The target is a Rieske domain-containing protein from Chloroflexota.

Target sequence: MVDSPKSSSSNYKEVKLGSTNIFTSLPCLISIDQENYFLVQNQSGRYSLLSDVCPHMWGTIIIRDDCFLCPDHGWRFDLSKGICINGPRSQMYNIDVINRNGILFAQFQYQ

Starting antibody Fv, with each chain numbered sequentially: VH: EVKLLESGPGLVQPSQTLSLTCTVSGFSLSHRAVSWVRQPPGKGLEWIAAIGFDDTKYYNSALKSRLSINRDTSKSQVFLKMNSLQTEDTAIYFCTRPGSSSFLDYWGPGTMVTVSS VL: DIQMTQSPPSLSASLGDKVTITCQASQDINKLLAWYQQKPGKAPRQLIRYASELALGTPSRFSGSGSGRDFSFSISNVASEDIASYYCLQHRDGFTFGAGTKLEIK

Predicted structure:
Amino acid sequence: MVDSPKSSSSNYKEVKLGSTNIFTSLPCLISIDQENYFLVQNQSGRYSLLSDVCPHMWGTIIIRDDCFLCPDHGWRFDLSKGICINGPRSQMYNIDVINRNGILFAQFQYQ
Amino acid sequence: EVKLLESGPGLVQPSQTLSLTCTVSGFSLSHRAVSWVRQPPGKGLEWIAAIGFDDTKYYNSALKSRLSINRDTSKSQVFLKMNSLQTEDTAIYFCTRPGSSSFLDYWGPGTMVTVSS
Amino acid sequence: DIQMTQSPPSLSASLGDKVTITCQASQDINKLLAWYQQKPGKAPRQLIRYASELALGTPSRFSGSGSGRDFSFSISNVASEDIASYYCLQHRDGFTFGAGTKLEIK
């Protein structure tokens, strides 16, 4: 995972996800523009979206045994940041989420 | 709507370098991989190369010494170069995208490359 | 490298027949195998993923089975629109297509 090149150039496509009250069980699968993401929340309470597309050979990631799992080659990722826990340095593709007064918005960076 | 479109030179001479471009729309190269597959006239499919959204590059081992795959995510383009072309490299070249629920689920229409003196 | 041996190279069938195509991998690929249909002049279309799961929009007369090294693909009740070439693809390590099977209808 590479860092966003610059936050001051952050012209994001914003997608409203909904009220935090809707998301009662995390991780939660969300579909945006025919692509699937897991909504997660870390220990500090910050939300993000993690893509269900594995960075290794692009299989579909599922939730299994308190982690994310790609069944294709058995890579596992942690539920908070999507960092690979049983293989090489790798991370699930992530999208920032902003909480505005209990409403979540995904911040897709323009390409 | 997911689309992939190949562009290339059409006719090239033996020993030259092939340069192909795949222009994508409807998805981001920051999130999805792209692969190249070729098909010689009247023959079967042959996978060539792929580039992941983490920039990891994969090559068919039989062709690897002649191949280079790169991308420019800001232009939504993937580039394939193949050195030292021979007449056996004549084929339709497709770019494809692996899908989240389907493997190689989006294909471009292909571009014909003819290697001839 | 993983090689895929697909047979037969061609088939001729009557409408309504059941046909079966096989692929054998040179090493264990678990269920990381897909089947593609390619009609003349068109890009391939995925029919089956993970050896046996129908891709979205695949008619139920298509089926696949197998695990490890030995895989089958069948068409029951063959129809005229099934005239095509069929390819298996392993995606365990790199990507390797089988040589293809051309299906013709009498």
């Amino acid at each position: 995972m590479v860092d966003s090149p610059k936050s001051s150039s952050s012209n994001y496509k914003e997608v409203k996800l909904g009220s935090t009250n809707i998301f009662t069980s995390l991780p939660c699968l969300i579909s945006i523009d025919q692509e699937n993401y897991f909504l997660v929340q870390n220990q500090s309470g910050r939300y993000s979206l993690l893509s269900d597309v594995c960075p290794h050979m692009w299989g579909t990631i599922i939730i299994r045994d308190d982690c994310f799992l790609c069944p294709d080659h058995g890579w596992r990722f942690d539920l908070s940041k999507g960092i690979c826990i049983n293989g090489p340095r790798s991370q699930m593709y992530n999208i920032d989420v902003i909480n505005r007064n209990g409403i979540l918005f995904a911040q897709f960076q323009y390409q | 709507e997911v689309k992939l479109l190949e562009s290339g030179p059409g006719l090239v001479q033996p020993s030259q370098t092939l340069s192909l471009t795949c222009t994508v729309s409807g998805f981001s190269l920051s999130h999805r991989a792209v692969s190249w597959v070729r098909q010689p006239p009247g023959k079967g499919l042959e996978w060539i190369a792929a580039i992941g959204f983490d920039d990891t590059k994969y090559y068919n081992s039989a062709l690897k010494s002649r191949l280079s795959i790169n991308r420019d995510t800001s232009k939504s383009q993937v580039f394939l170069k193949m050195n030292s072309l021979q007449t056996e490299d004549t084929a339709i070249y497709f770019c494809t995208r692996p899908g989240s629920s389907s493997f190689l689920d989006y294909w471009g229409p292909g571009t014909m490359v003819t290697v001839s003196s | 490298d993983i090689q895929m041996t697909q047979s037969p190279p061609s088939l001729s069938a009557s409408l309504g027949d059941k046909v079966t195509i096989t692929c054998q991998a040179s090493q264990d690929i678990n269920k990381l195998l897909a089947w593609y249909q390619q009609k003349p002049g068109k890009a391939p279309r995925q029919l089956i993923r993970y050896a046996s799961e129908l891709a979205l929009g695949t008619p139920s007369r298509f089926s696949g089975s197998g695990s490890g090294r030995d895989f089958s693909f069948s068409i029951s009740n063959v129809a005229s629109e099934d005239i095509a070439s069929y390819y298996c693809l392993q995606h365990r390590d790199g990507f390797t297509f089988g040589a293809g099977t051309k299906l013709e209808i009498k």

All structures here are computer models, and their effects on binding are predicted rather than measured.

## Round 1: heavy 55

What does heavy D55G do to the strength of the complex? It is predicted to strengthen it. Neither residue at this CDR-H2 position touches the target steadily, so contacts don't explain the gain. The mutation is carried forward.

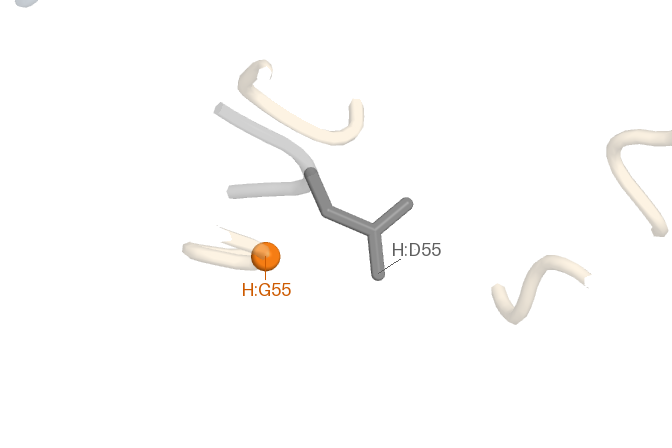
Heavy D55G has no target residue near enough to draw; close-ups show old side chains in gray, new in orange and target residues in blue. Dashes in these pictures mark polar contacts in a single prediction; the text goes by what most predictions agree on, which may be fewer bonds.

## Round 2: heavy 58 and 106

Do heavy Y58T and Y106H weaken or strengthen binding? They weaken predicted binding sharply and are dropped. In CDR-H2, Y58 rests against target H56 and M57, while threonine only grazes M57. In CDR-H3, histidine loses Y106's hydrogen bond to target E35. Either loss could matter.

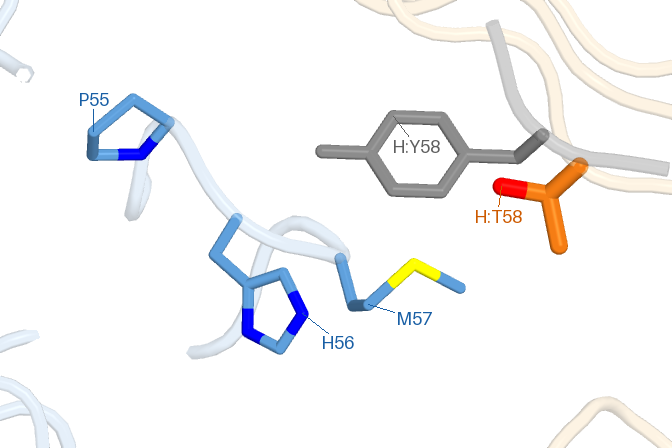
Heavy Y58T with target P55, H56 and M57.

## Round 3: heavy 58

Does heavy Y58T alone hurt binding? Yes, predicted binding falls steeply, so tyrosine stays. Threonine makes no lasting contact and is probably too short to reach target H56 and M57. This mutation could account for the previous result by itself.

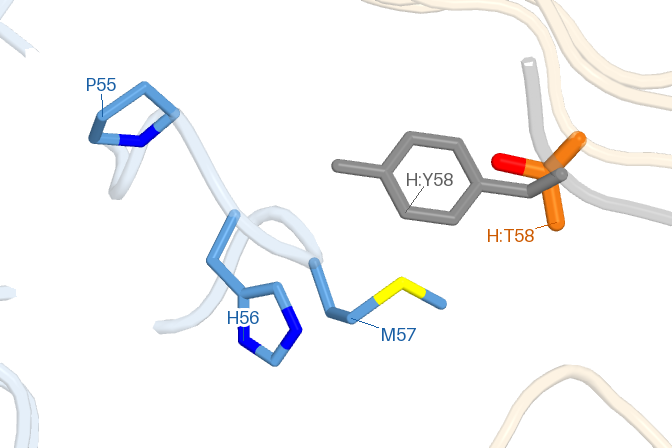
Heavy Y58T beside target P55, H56 and M57.

## Round 4: heavy 58

What does heavy Y58W do to the complex? It weakens it in the model and is set aside. Tryptophan keeps the contacts with target H56 and M57 and adds target W58. More contact is no improvement here, which suggests that the ring's shape or polar group matters.

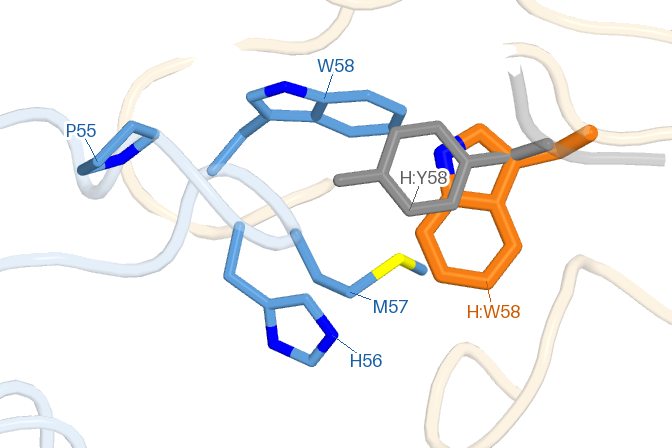
Heavy Y58W with target P55, H56, M57 and W58.

## Round 5: heavy 98 and 100

Do heavy P98G and S100T weaken or strengthen binding? They are predicted to weaken it greatly and are discarded. In CDR-H3, P98 lies against target V53 and W58, while S100 nestles against E35 and N36 and hydrogen-bonds to D52 and the N36 backbone. The mutant cannot be placed reliably on the target. Glycine may loosen the loop, or threonine may crowd it.

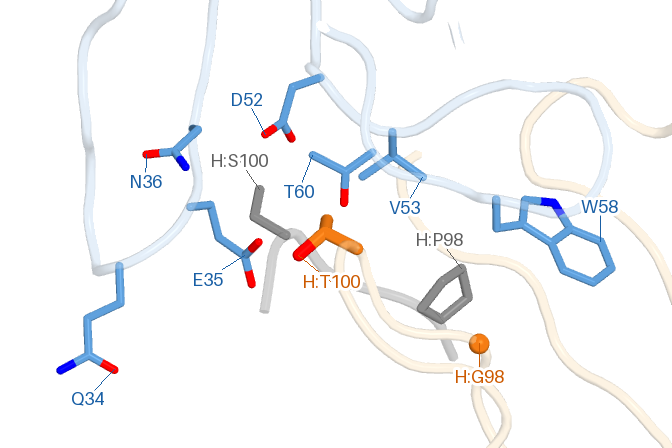
Heavy P98G and S100T with target E35, N36, D52, V53 and W58.

## Round 6: heavy 35 and light 50

Do heavy S35P and light Y50F hurt binding? Yes, modelled binding declines, and neither is kept. In CDR-H1, proline presses on target W58, which serine only brushes. In CDR-L2, phenylalanine touches target T60 but lacks the hydroxyl that bonds to D72 and the T60 backbone. The cost could come from those bonds or from proline straining the heavy chain.

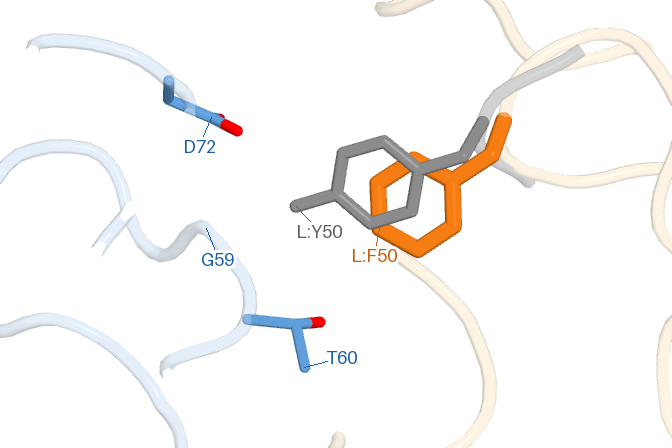
Light Y50F with target G59, T60 and D72.

## Round 7: heavy 99 and light 32

What do heavy G99N and light L32Y do to the complex? They are expected to weaken it and are left behind. In CDR-H3, asparagine trades glycine's faint contacts with target E35 and V53 for a faint one with W58. In CDR-L1, tyrosine sits against target D72 as leucine does. The contacts offer no clear cause.

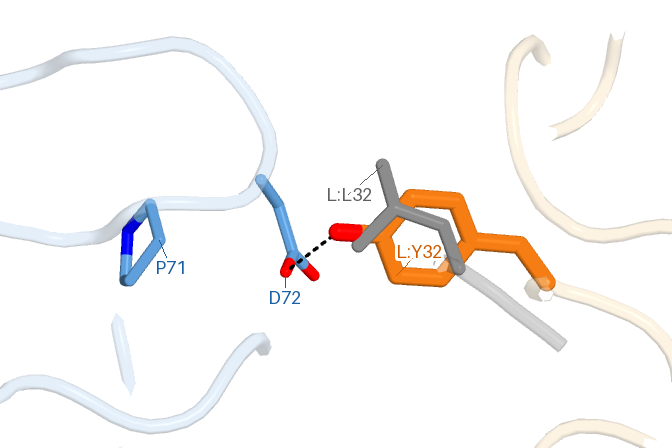
Light L32Y with target P71 and D72.

## Round 8: heavy 58 and light 32

Do heavy Y58F and light L32Y weaken or strengthen binding? Predicted binding is much weaker, so both are dropped. The originals touch target H56 and M57, and D72, respectively, but the mutant has no dependable placement. Y58's hydroxyl may matter, though the accompanying L32Y leaves that uncertain.

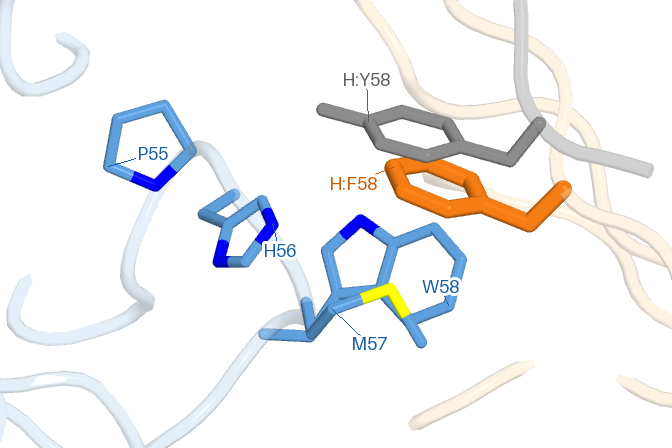
Heavy Y58F with target P55, H56, M57 and W58.

## Round 9: heavy 97 and light 56

Do heavy R97P and light L56Y hurt binding? Yes, severely in the prediction, and neither is retained. Proline removes R97's salt bridge from CDR-H3 to target E35 and may distort the loop. Tyrosine in CDR-L2 loses only a glancing contact with target Q34. R97P seems the likelier cause, but it is not tested alone.

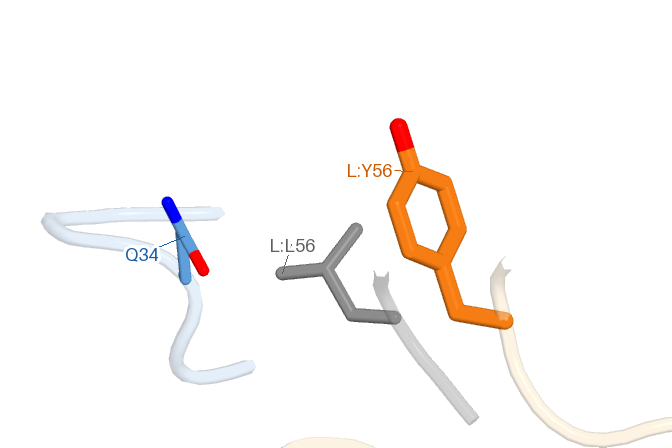
Light L56Y with target Q34.

## Round 10: heavy 53 and 103

What do heavy F53V and F103V do to the complex? They strengthen it in the model, and both join D55G in the best design so far. Position 53 in CDR-H2 switches from target P55 to Y93. Position 103 in CDR-H3 keeps target W58 but leaves G59. Heavy Y58 also gains a hydrogen bond to the target H56 backbone. Smaller hydrophobic side chains may let the loops settle better, though their contributions can't be separated.

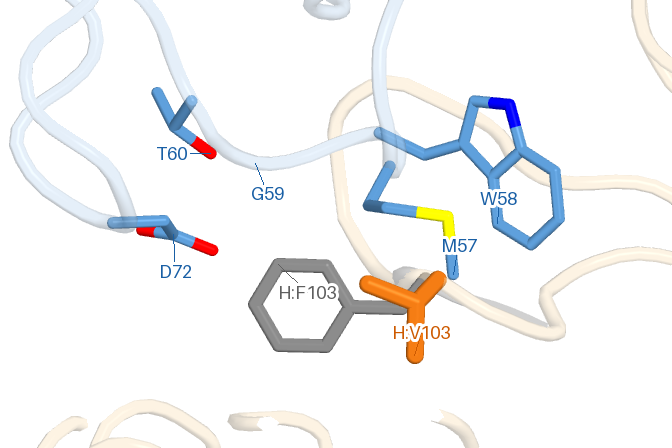
Heavy F103V with target M57, W58, G59, T60 and D72.

## Round 11: light 92

Does light R92S weaken or strengthen binding? It weakens computed binding greatly, so arginine stays. The backbone hydrogen bond from this CDR-L3 position to target H73 survives. Farther away, heavy R32 loses target S51 and Y93, and heavy S100 stops pressing on E35, suggesting an indirect effect.

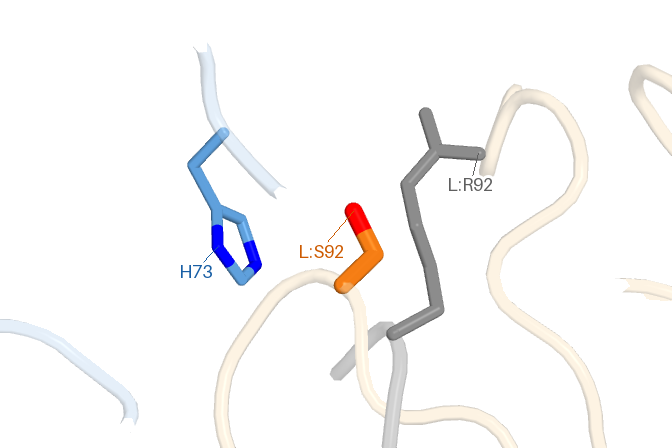
Light R92S with target H73.

## Round 12: light 92

Does light R92Y hurt binding? Yes, it brings a large predicted loss and is dropped. The backbone bond to target H73 again persists, but heavy R32 loses its bond to S51, and heavy R97 and S100 lose bonds to E35. Both small and bulky neutral replacements fare poorly, so arginine's charge may help, although local contacts don't show how.

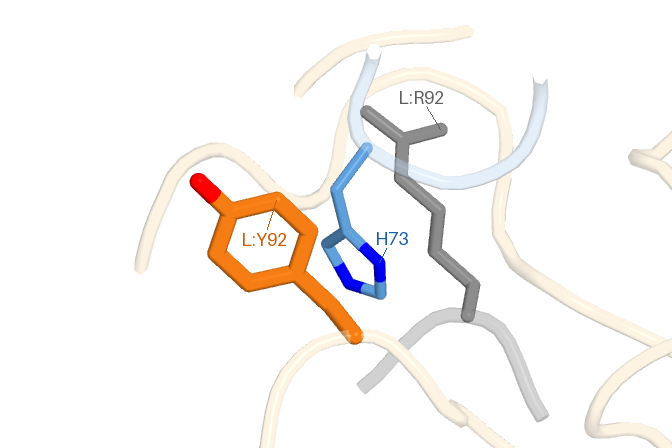
Light R92Y with target H73.

## Round 13: heavy 99

What does heavy G99F do to the complex? It is predicted to weaken it considerably and is discarded. Glycine skims target E35 and V53, whereas phenylalanine finds no stable partner. The antibody shifts, and heavy S100 and R32 lose bonds to target E35 and S51, respectively. The loop probably needs glycine's small size or flexibility.

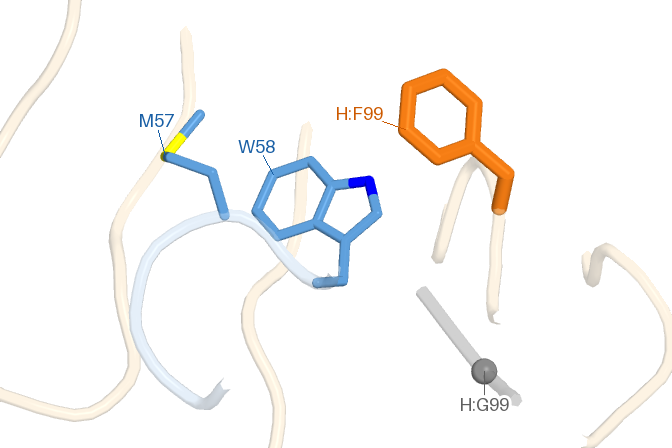
Heavy G99F with target M57 and W58, the old binder overlaid on the new pose.

## Round 14: heavy 100

Does heavy S100Y weaken or strengthen binding? Modelled binding weakens sharply, so serine remains. Serine bonds to target E35, N36 and D52, while tyrosine ends up at T60 as the antibody moves. New bonds form to target D72 and H73, but heavy R97's salt bridge to E35 breaks. The ring is probably too large for serine's polar niche.

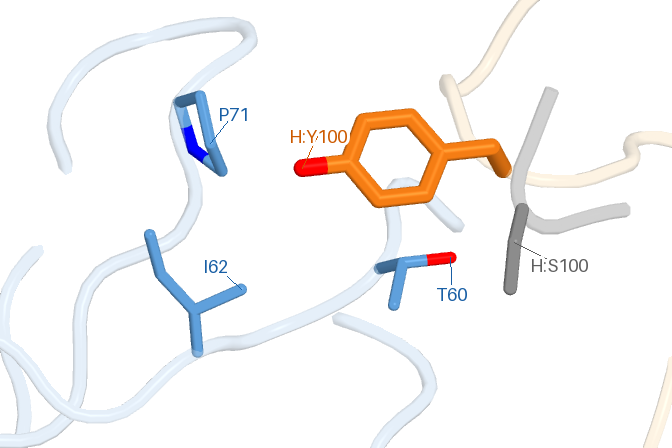
Heavy S100Y with target T60, I62 and P71, the old binder overlaid on the new pose.

## Round 15: heavy 53 and 105

Do heavy V53M and D105K hurt binding? No, they greatly improve predicted binding, and both enter the best design so far. Methionine spans target P55 and Y93, where valine reaches only Y93. In CDR-H3, D105 puts a negative charge near target E35; lysine instead forms a salt bridge with it and a hydrogen bond to the Q34 backbone. Fuller packing and relief of repulsion could both contribute.

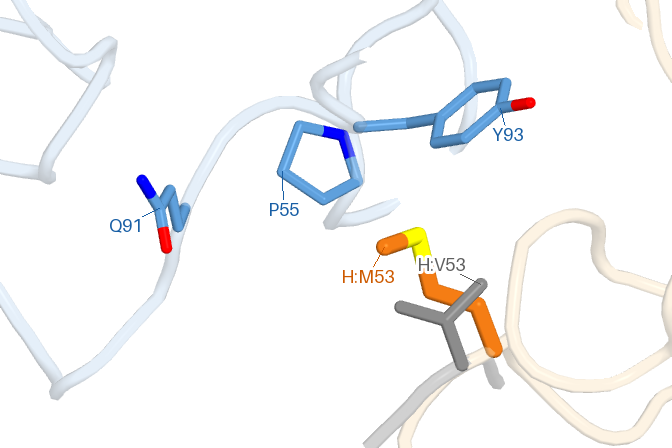
Heavy V53M with target P55, Q91 and Y93.

## Round 16: light 50

What does light Y50N do to the complex? Nothing notable is predicted, and it is not adopted. Asparagine gives up tyrosine's packing and hydrogen bonds with target T60 and D72, while heavy S101 gains a backbone bond to T60. Y50's contacts appear dispensable in this design, so their loss may not explain round 6.

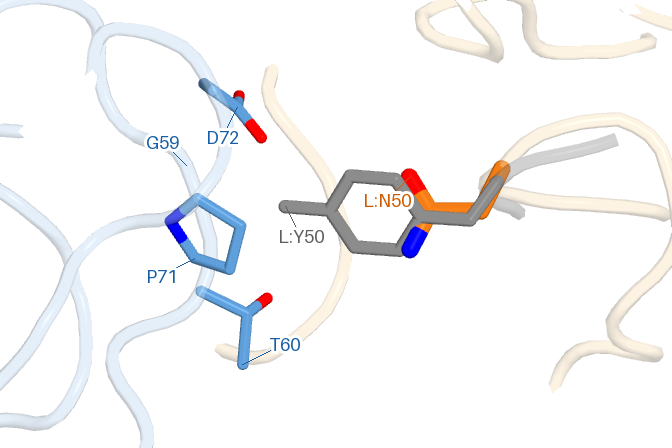
Light Y50N with target G59, T60, P71 and D72.

## Round 17: heavy 27 and 100

Do heavy F27N and S100R weaken or strengthen binding? They weaken expected binding greatly and are dropped. Position 27 in CDR-H1 only skirts the target with either residue. Arginine bonds to target S31 and N36 but loses serine's bond to D52, and heavy R32 loses its links to E35 and S51. Crowding at 100 is plausible, though removing F27 could also unsettle its loop.

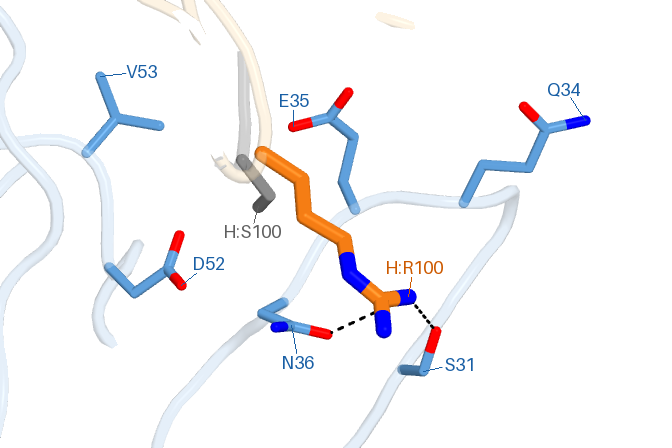
Heavy S100R with target S31, Q34, E35, N36, D52 and V53.

## What does this target want from a binder?

The best design overall comes from round 15 and carries heavy F53M, D55G, F103V and D105K. It is predicted to bind far better than the start, with a confidently modelled interface.

Its sequence: VH: EVKLLESGPGLVQPSQTLSLTCTVSGFSLSHRAVSWVRQPPGKGLEWIAAIGMDGTKYYNSALKSRLSINRDTSKSQVFLKMNSLQTEDTAIYFCTRPGSSSVLKYWGPGTMVTVSS VL: DIQMTQSPPSLSASLGDKVTITCQASQDINKLLAWYQQKPGKAPRQLIRYASELALGTPSRFSGSGSGRDFSFSISNVASEDIASYYCLQHRDGFTFGAGTKLEIK

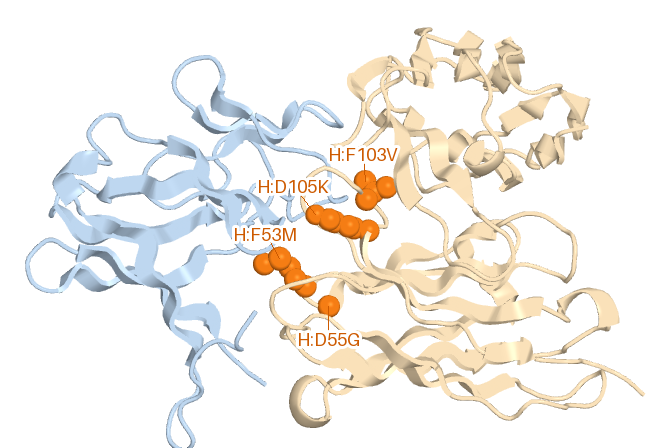
The final complex, with the target pale blue, the binder pale orange and side chains that differ from the start as orange spheres.

The predictions favor positive charge around target E35, supplied by heavy R32, R97 and K105, with a hydrogen bond from heavy Y106. Beside it, they favor a compact CDR-H3 tip: glycine at heavy 99 and a small, polar serine at 100 that reaches target N36 and D52.

The favored design surrounds target M57 and W58 with nonpolar surfaces from heavy A33, A50, Y58, P98 and V103 and light F95, while heavy M53 covers target P55 and Y93. Tyrosine fares best of the residues tried at heavy 58, as does arginine at light 92. Light 50 tolerates asparagine despite the lost contacts.

The predictions argue against bulk at heavy 99 or 100, replacing heavy Y58 or light R92, and, less certainly, placing an acidic side chain near target E35.